# An antibody Fv against the phytocyanin domain of early nodulin-like protein 14

The starting design was an antibody Fv seated across the loops and a short helix of its target, the phytocyanin domain of Arabidopsis thaliana early nodulin-like protein 14. All structures and binding outcomes here came from calculation rather than experiment.

Target: NEVTVGGKSGDWKIPPSSSYSFTEWAQKARFKVGDFIVFRYESGKDSVLEVTKEAYNSCNTTNPLANYTDGETKVKLDRSGPFYFISGANGHCEKGQKLSLVVIS

Starting design: VH: QVQLVQSGAEVKKPGSSVKVSCKASGYTFTDFSMNWVRQAPGQGLEYLGIINPGIGNTNYNEKFKGRVTITADKSTSTAYMELSSLRSEDTAVYYCARLSFYEGGGEESTSVWGQGTMVTVSS VL: DVVMTQSPLSLPVTLGQPASISCRSSQSVVDFYGDTLLYWFQQRPGQSPRRLIYQVSNRSSGVPDRFSGSGSGTDFTLKISRVEAEDVGVYYCMQRGEDLGTFGQGTKLEIK

Predicted complex (target, then binder):
Amino acid sequence: NEVTVGGKSGDWKIPPSSSYSFTEWAQKARFKVGDFIVFRYESGKDSVLEVTKEAYNSCNTTNPLANYTDGETKVKLDRSGPFYFISGANGHCEKGQKLSLVVIS
Amino acid sequence: QVQLVQSGAEVKKPGSSVKVSCKASGYTFTDFSMNWVRQAPGQGLEYLGIINPGIGNTNYNEKFKGRVTITADKSTSTAYMELSSLRSEDTAVYYCARLSFYEGGGEESTSVWGQGTMVTVSS
Amino acid sequence: DVVMTQSPLSLPVTLGQPASISCRSSQSVVDFYGDTLLYWFQQRPGQSPRRLIYQVSNRSSGVPDRFSGSGSGTDFTLKISRVEAEDVGVYYCMQRGEDLGTFGQGTKLEIK
Repeated sequence: NEVTVGGKSGDWKIPPSSSYSFTEWAQKARFKVGDFIVFRYESGKDSVLEVTKEAYNSCNTTNPLANYTDGETKVKLDRSGPFYFISGANGHCEKGQKLSLVVIS
Repeated sequence: QVQLVQSGAEVKKPGSSVKVSCKASGYTFTDFSMNWVRQAPGQGLEYLGIINPGIGNTNYNEKFKGRVTITADKSTSTAYMELSSLRSEDTAVYYCARLSFYEGGGEESTSVWGQGTMVTVSS
Repeated sequence: DVVMTQSPLSLPVTLGQPASISCRSSQSVVDFYGDTLLYWFQQRPGQSPRRLIYQVSNRSSGVPDRFSGSGSGTDFTLKISRVEAEDVGVYYCMQRGEDLGTFGQGTKLEIK
């Protein structure tokens, strides 16, 4: 199963309002091991970083667990438990371009 | 159990300020928006504003811009709404609410409202 | 600002009969993600509001199936197929599209 971040628009970008949360939006889905989460963005102007919980909370873009720049990033959720993603673009995570989710087996 | 517990009733004079607290429990505070809504006696519901507690960003009803401030304390899972320059027409019950806007599989994720905080503004 | 207009504002209904409440928005209530964030709330006398319907047509947990929501664009409807005594209260539509939410004026449902 695939879930595209940003719903029908499919855009991984700074949310248009400070009250939006990708994490809250993602509560719509019950993620299972083997599912994919898909990020769409302009290659060269944005990125997807998989990070630790600590880096997620602080928007720390150094030393990510994985760094994706390909413009259409499909991440296989290959284990249960939490996953944390932030934008690697300067200032974007602090403006709400971040997502946490929990995968169930 | 998801629960929102608000501070107690207040009586205020015109021109003063009030700060209402809303303590959340039973869920991850930073994952859901916190909403503030009021209801004057015999009147309908009126939205004041919203905060994303994870990043601290807010949006306010234009009617109250400049008078309302909404904040969140992540360490205590508590949201606050402060309304300044109070007038008699600000007399109302003030609610905090988790409205769960993006709920998909929502059997356990109904909206939760605080018990309400009566604020009376009188000279 | 998005204005939500309900009609009727007062709705006397005979027990067992259907009821219908209309809600119209001044503009689209589709959000950044493409979801239609239109909600219906019930406030029984002396109680805090509770959500009946989320995202146009989905019943919240514990809401009887006699309640249904429908609509698209800017026109939305809450229907109660057979009104019961416990349905007395005020019903609000609410939107939360791209920005801050707004409530309709409320519809007071009474048994006549």

Numbering is sequential along each chain; binder residues are marked VH or VL, and unmarked residues belong to the target. VL Phe32 and VL Tyr33 lay against an aromatic patch formed by Tyr20, Phe22 and Trp25. VH Tyr102 rested on the helix, where VH Ser33 hydrogen-bonded to Glu24 and VL Asp35 paired with Lys28. CDR-H2 met the serines from Ser17 to Ser19.

## The aromatic patch and the helix

Round 1 made the replacement VL Y33F. The tyrosine had packed against Gly6, Phe22 and Trp25 and hydrogen-bonded to the backbone of Ser21 and Phe22. Predicted binding moved upward, and the variant became the reference, the best design so far and the base for further replacements. Phenylalanine kept the packing and a backbone bond to Lys8, suggesting that the hydroxyl had not repaid the cost of shedding its water.

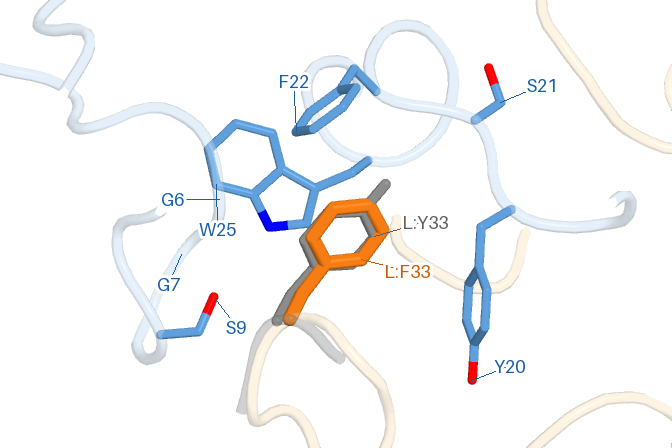
VL Y33F near Gly6, Phe22 and Trp25, with the old side chain gray, the new one orange and target residues blue. Only one of the repeated predictions is pictured each time, with dashes for its possible hydrogen bonds; a bond that most other predictions lack is treated as absent in the text.

Round 2 combined VH G104N + VL R96A. The glycine had no lasting contact, while the arginine touched Tyr20 and bonded to the Ser19 backbone. Given this pair, binding was expected to improve, and both were carried forward. VH Asn104 bonded to the Gln27 backbone and lay against Lys28 and Arg30; the alanine made no stable contact. Either the added contacts or the removal of arginine could have helped.

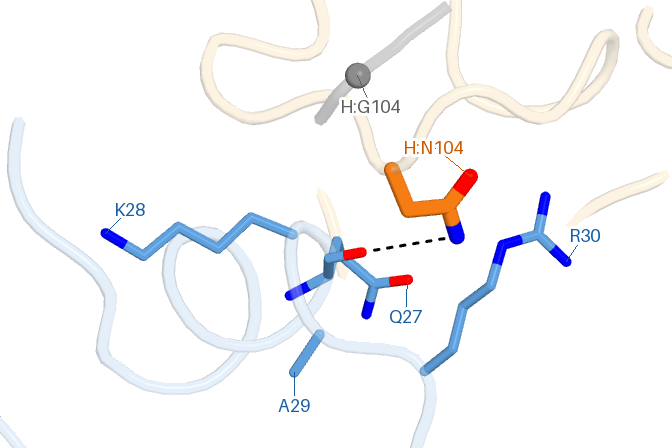
VH G104N beside Gln27, Lys28 and Arg30.

Round 3 tried VH D31Q + VL D99Y, where the first aspartate touched Thr23 and the second grazed Ser19 and Tyr20. Against the reference, computed binding was about equivalent, so neither was kept. Glutamine still met Thr23 and tyrosine spread over Ser19 to Ser21, but the added contact brought no evident net benefit.

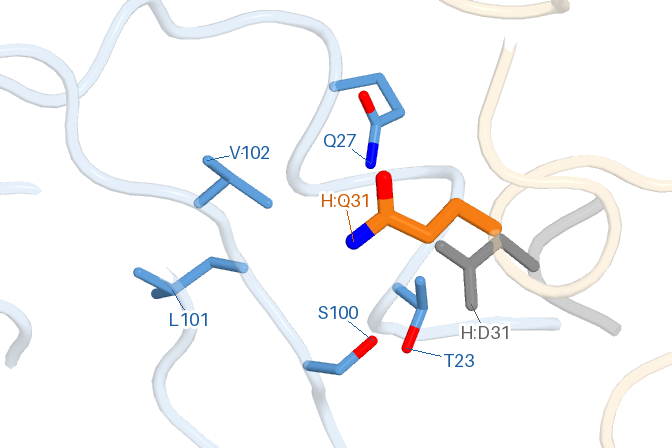
VH D31Q near Thr23 and Gln27.

Round 4 introduced VH D31Y + VL G97W, changing the Thr23 contact and a glycine whose backbone bonded to Tyr20. The variant was dropped, with far worse predicted binding. It could not be placed reliably on the target, so contacts offered no explanation; one or both rings may have lacked room.

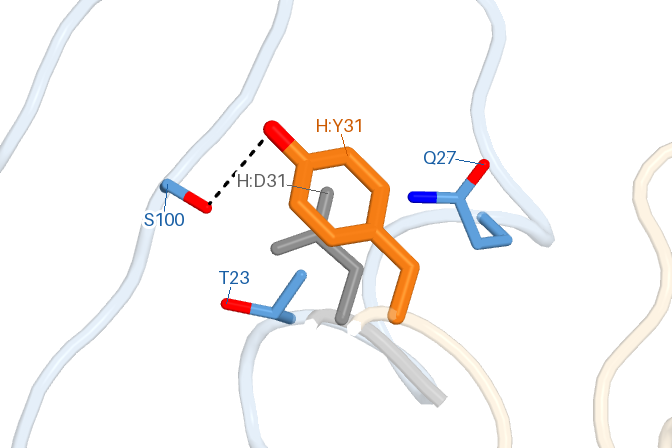
VH D31Y near Thr23 and Gln27.

## The basic flanks and neighbouring loops

Round 5 joined VH G54D + VL D31G. The glycine had no consistent partner, and the aspartate lay against Tyr20. The variant was predicted to bind far more strongly and became the reference. VH Asp54 formed a salt bridge with Lys98 and a hydrogen bond to Tyr56, while VL Gly31 only brushed Tyr20. Charge pairing was a plausible cause, though this round could not separate the two replacements.

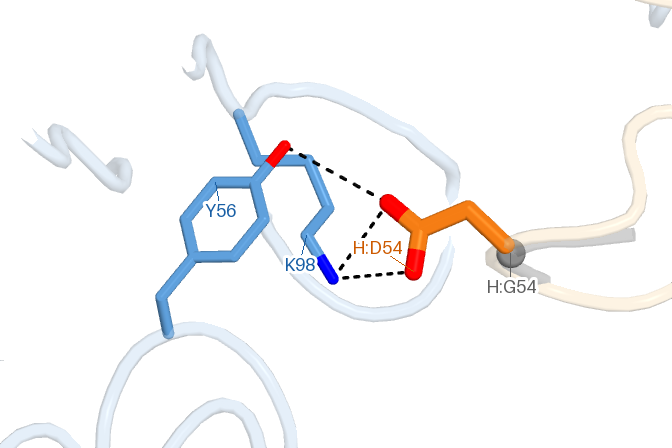
VH G54D with Tyr56 and Lys98.

Round 6 made VH N104L alone, replacing the asparagine that met Gln27, Lys28 and Arg30. The predicted effect was weaker binding, and the reference stood. Leucine touched only Gln27 and lost the hydrogen bond to it. A polar amide probably suited this charged edge better than a hydrocarbon.

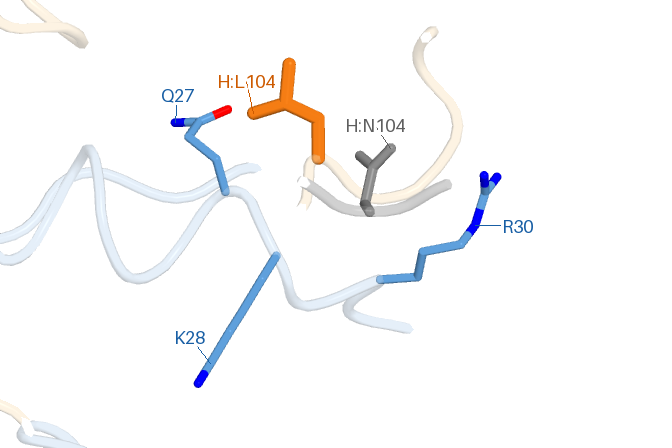
VH N104L beside Gln27, Lys28 and Arg30.

Round 7 paired VH F101A + VL G34V. The phenylalanine's backbone bonded to Glu24, and the glycine skimmed Lys8. Predicted binding moved sharply downward, and the pair was discarded. Alanine kept the backbone bond and valine reached Ser9, but the VH Ser33 side chain lost Glu24. The ring may have braced CDR-H3, or the glycine may have allowed a turn that valine resisted.

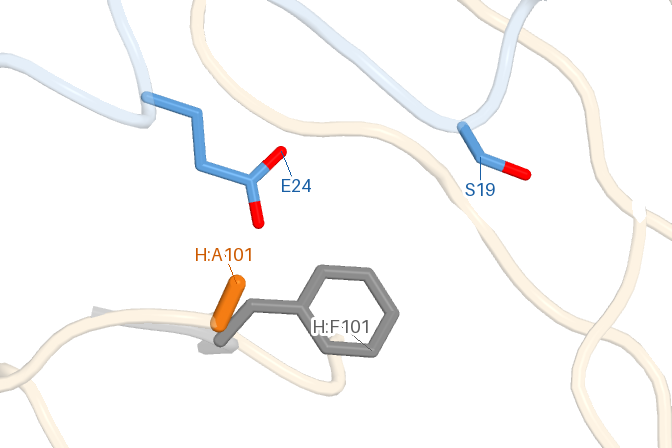
VH F101A near Ser19 and Glu24.

Round 8 tested VH N57T + VH G106Y, whose original residues rested on Ser18 and grazed Arg30, respectively. Given these replacements, diminished binding was expected, and neither was retained. Threonine scarcely reached Ser18 and tyrosine found no steady partner, so lost packing or an altered loop shape may have been responsible.

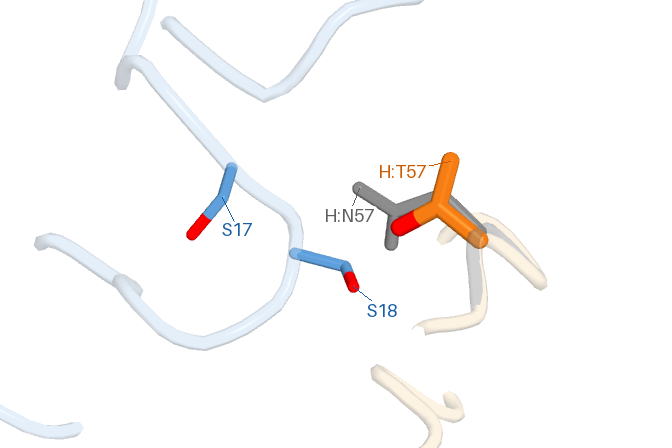
VH N57T beside Ser17 and Ser18.

## CDR-L1 and the serine-rich loop

Round 9 made VL F32Y + VL F33T. Together these rings covered Pro15, Pro16 and the aromatic patch. Compared with the reference, modelled binding was worse, so both phenylalanines stayed. Tyrosine gained hydrogen bonds to Lys13 and the Asp11 backbone, but neither new residue touched Phe22, and the backbone bond to Lys8 disappeared. The new polar contacts apparently did not make up for these losses.

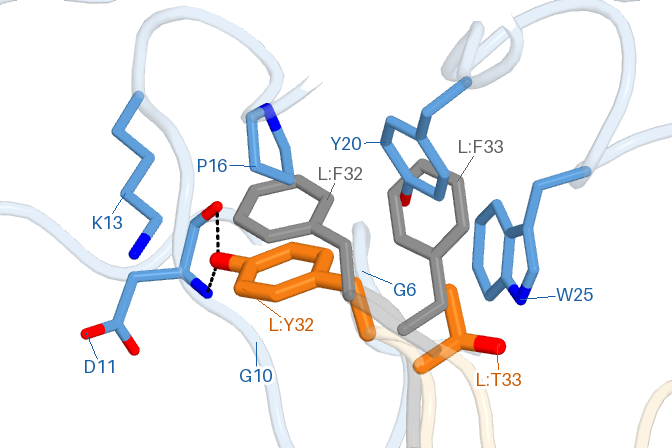
VL F32Y + VL F33T among Asp11, Lys13, Tyr20 and Trp25.

Round 10 tried VH I50T at an isoleucine lying against Ser19. The prediction showed no real gain or loss, and the reference remained. Threonine made only glancing contact with Ser18 and Ser19, while VL gained contacts with Ser17 and Tyr20. The isoleucine's packing seemed dispensable or readily compensated.

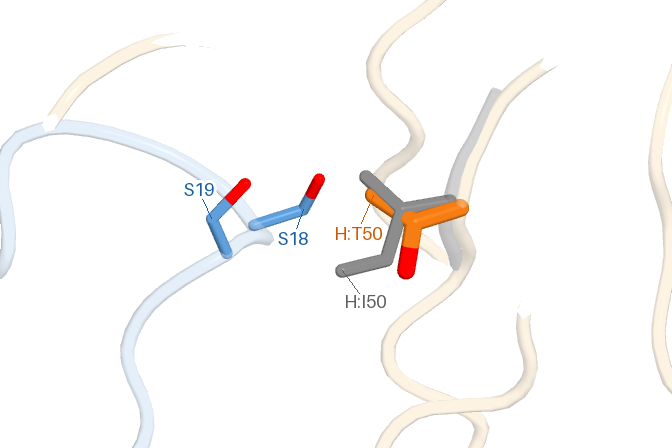
VH I50T beside Ser18 and Ser19.

Round 11 combined VH S33H + VL A96M. The serine bonded to Glu24, and the alanine just reached Tyr20. The variant was predicted to bind about as strongly and was not adopted. Histidine kept the Glu24 bonds and added contacts from Ser18 to Ser21, while methionine grazed Ser19. Losses elsewhere, including the bond from VH Asn104 to Gln27, may have offset any gain.

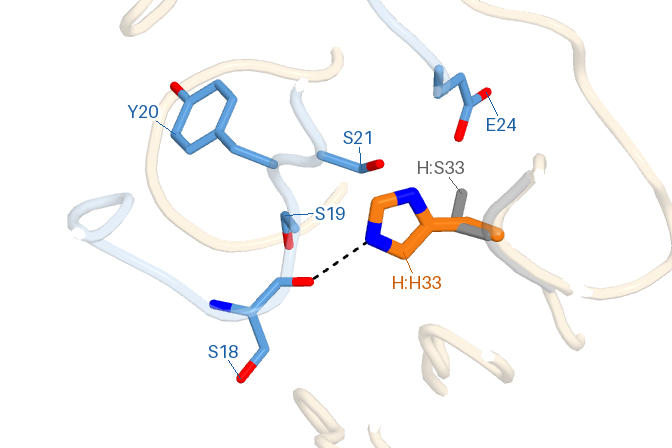
VH S33H with Ser18 through Ser21 and Glu24.

## Around Lys98 and Tyr20

Round 12 introduced VH D54S + VH N57L, replacing the partner of Lys98 and Tyr56 and a neighbour of Ser18. The computed effect was weaker binding, and the pair was set aside. Serine hydrogen-bonded to Lys98 without a salt bridge, and leucine made only marginal contacts. The missing charge was a likely cause, although both variants that replaced VH Asn57 fared worse.

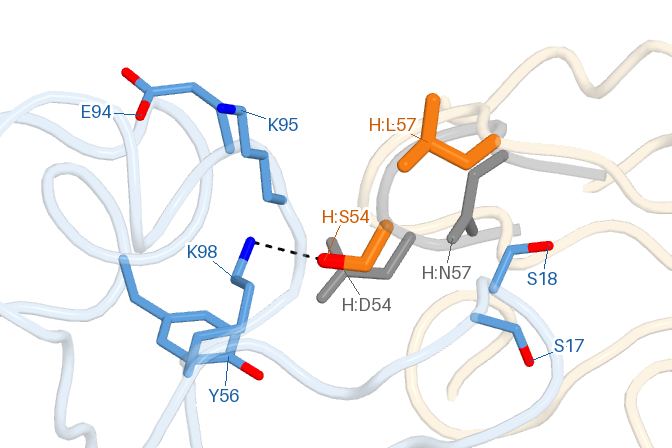
VH D54S + VH N57L near Ser18, Tyr56, Lys95 and Lys98.

Round 13 tested VH S111A + VL G31D. The serine had no regular target contact, and the glycine brushed Tyr20. Predicted binding moved in neither direction, leaving the reference unchanged. The restored aspartate lay against Tyr20 again, and alanine stayed out of contact. Unless the two effects cancelled, this pointed to VH Asp54 as the main source of the gain in round 5.

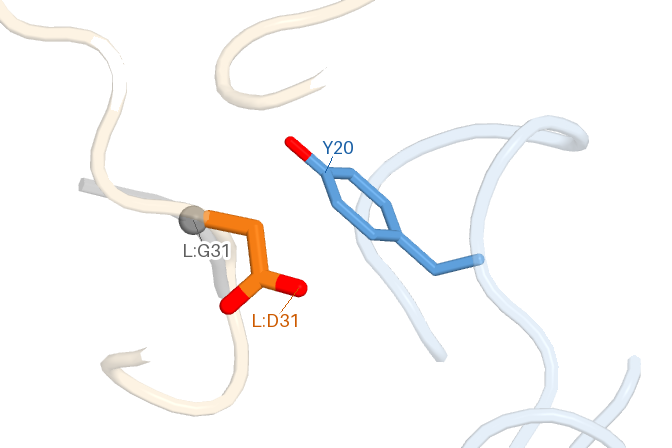
VL G31D beside Tyr20.

## The VH loops along the helix

Round 14 paired VH F32Y + VH N104L. The phenylalanine touched Glu24 and Gln27, and the asparagine met Gln27, Lys28 and Arg30. Given both, binding was expected to diminish, and neither was kept. Tyrosine preserved the ring's contacts, while leucine touched only Lys28. In light of round 6, leucine alone could have explained the decline.

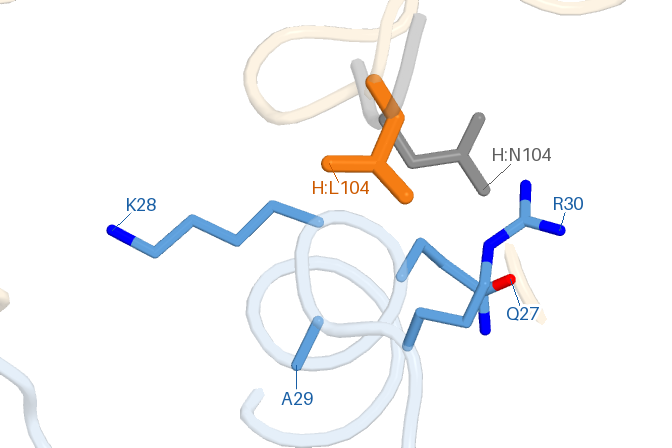
VH N104L alongside Gln27 through Arg30.

Round 15 made VH Y102R + VH N104L, changing the same asparagine and the ring that lay on Glu24, Trp25 and Lys28. Against the reference, computed binding was far worse, and the variant was rejected. Arginine hardly reached Gln27, and leucine met only Arg30. The fall exceeded that for leucine alone, plausibly because aromatic packing was lost and a positive charge was placed near basic residues.

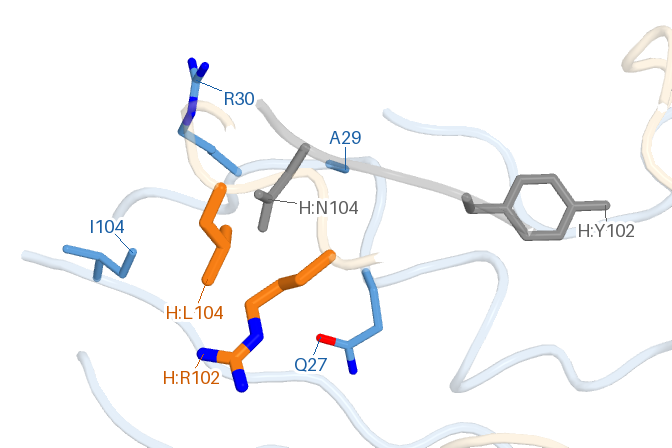
VH Y102R + VH N104L near Gln27, Ala29 and Arg30, with the old binder laid onto the new pose.

Round 16 tried VH I55R + VH N104L, again replacing that asparagine, now with an isoleucine that rested on Lys95. The variant was dropped, its predicted binding far weaker. Arginine bonded to the backbones of Tyr20 and Lys95, leucine touched Gln27, and VH Asp54 lost its Tyr56 bond and its packing against Lys98. A bulky cation near the target's lysines may have compounded the leucine penalty.

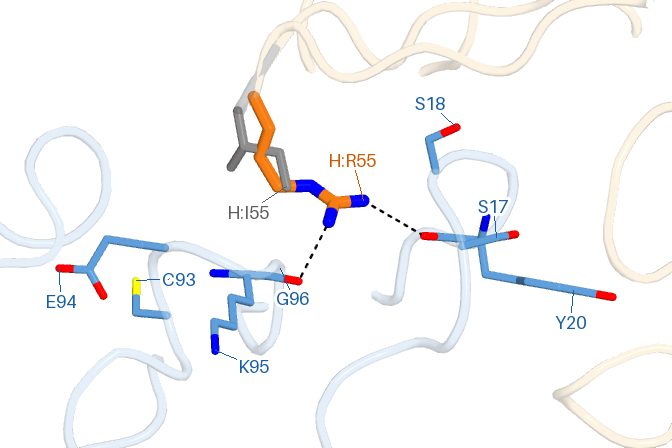
VH I55R near Tyr20, Lys95 and Gly96.

Round 17 combined VH S33A + VH S100A; the first serine bonded to Glu24, and the second grazed it. The variant was predicted to bind about as strongly, and the reference stood. VH Ala33 kept the backbone bond to Glu24, so neither hydroxyl appeared essential. The bond from VH Asp54 to Tyr56 also vanished without evident cost.

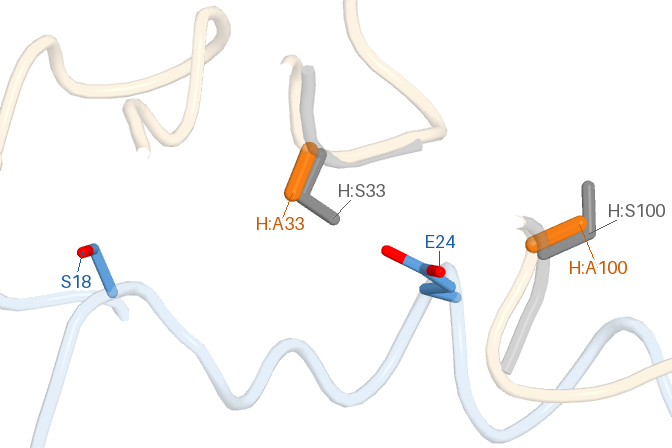
VH S33A + VH S100A near Ser18 and Glu24.

## The interface as a whole

The best design was the reference from round 5, carrying VH G54D + VH G104N + VL D31G + VL Y33F + VL R96A. It was predicted to bind far better than the starting design, through a confidently modelled interface.

Final design: VH: QVQLVQSGAEVKKPGSSVKVSCKASGYTFTDFSMNWVRQAPGQGLEYLGIINPDIGNTNYNEKFKGRVTITADKSTSTAYMELSSLRSEDTAVYYCARLSFYENGGEESTSVWGQGTMVTVSS VL: DVVMTQSPLSLPVTLGQPASISCRSSQSVVGFFGDTLLYWFQQRPGQSPRRLIYQVSNRSSGVPDRFSGSGSGTDFTLKISRVEAEDVGVYYCMQAGEDLGTFGQGTKLEIK

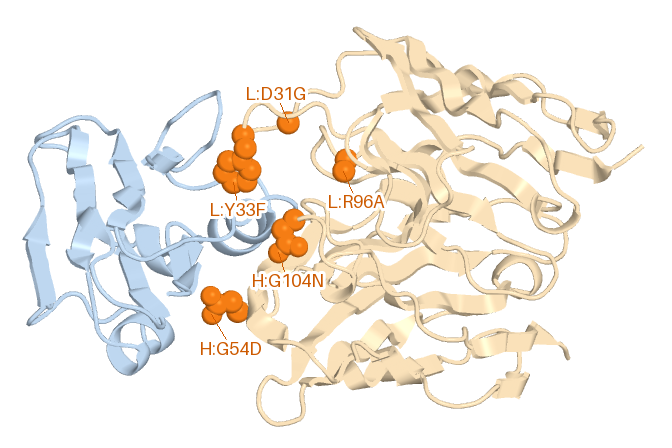
The final complex, with the target pale blue, the binder pale orange and side chains that differ from the start as orange spheres.

The predictions favored an aromatic centre with polar flanks. In the centre, they preferred phenylalanines at VL 32 and VL 33 over Tyr20, Phe22 and Trp25, with VH Tyr102 on the helix. On the flanks, they favored an acidic side chain at VH 54 facing Lys98 and a polar amide at VH 104 beside Gln27 and Arg30. Salt bridges from VL Asp35 to Lys28 and VH Glu108 to Arg30 fitted this pattern but went untested. VH 33 and VH 50 tolerated change.

The predictions disfavored leucine at VH 104 and, in its company, arginine at VH 55 or VH 102. Paired replacements also argued for caution in trimming VH Phe101, replacing VH Asn57 or enlarging the glycines at VL 34, VL 97 and VH 106. Extra contact alone did little for predicted binding, which seemed to depend more on matching each side chain to the chemistry opposite it.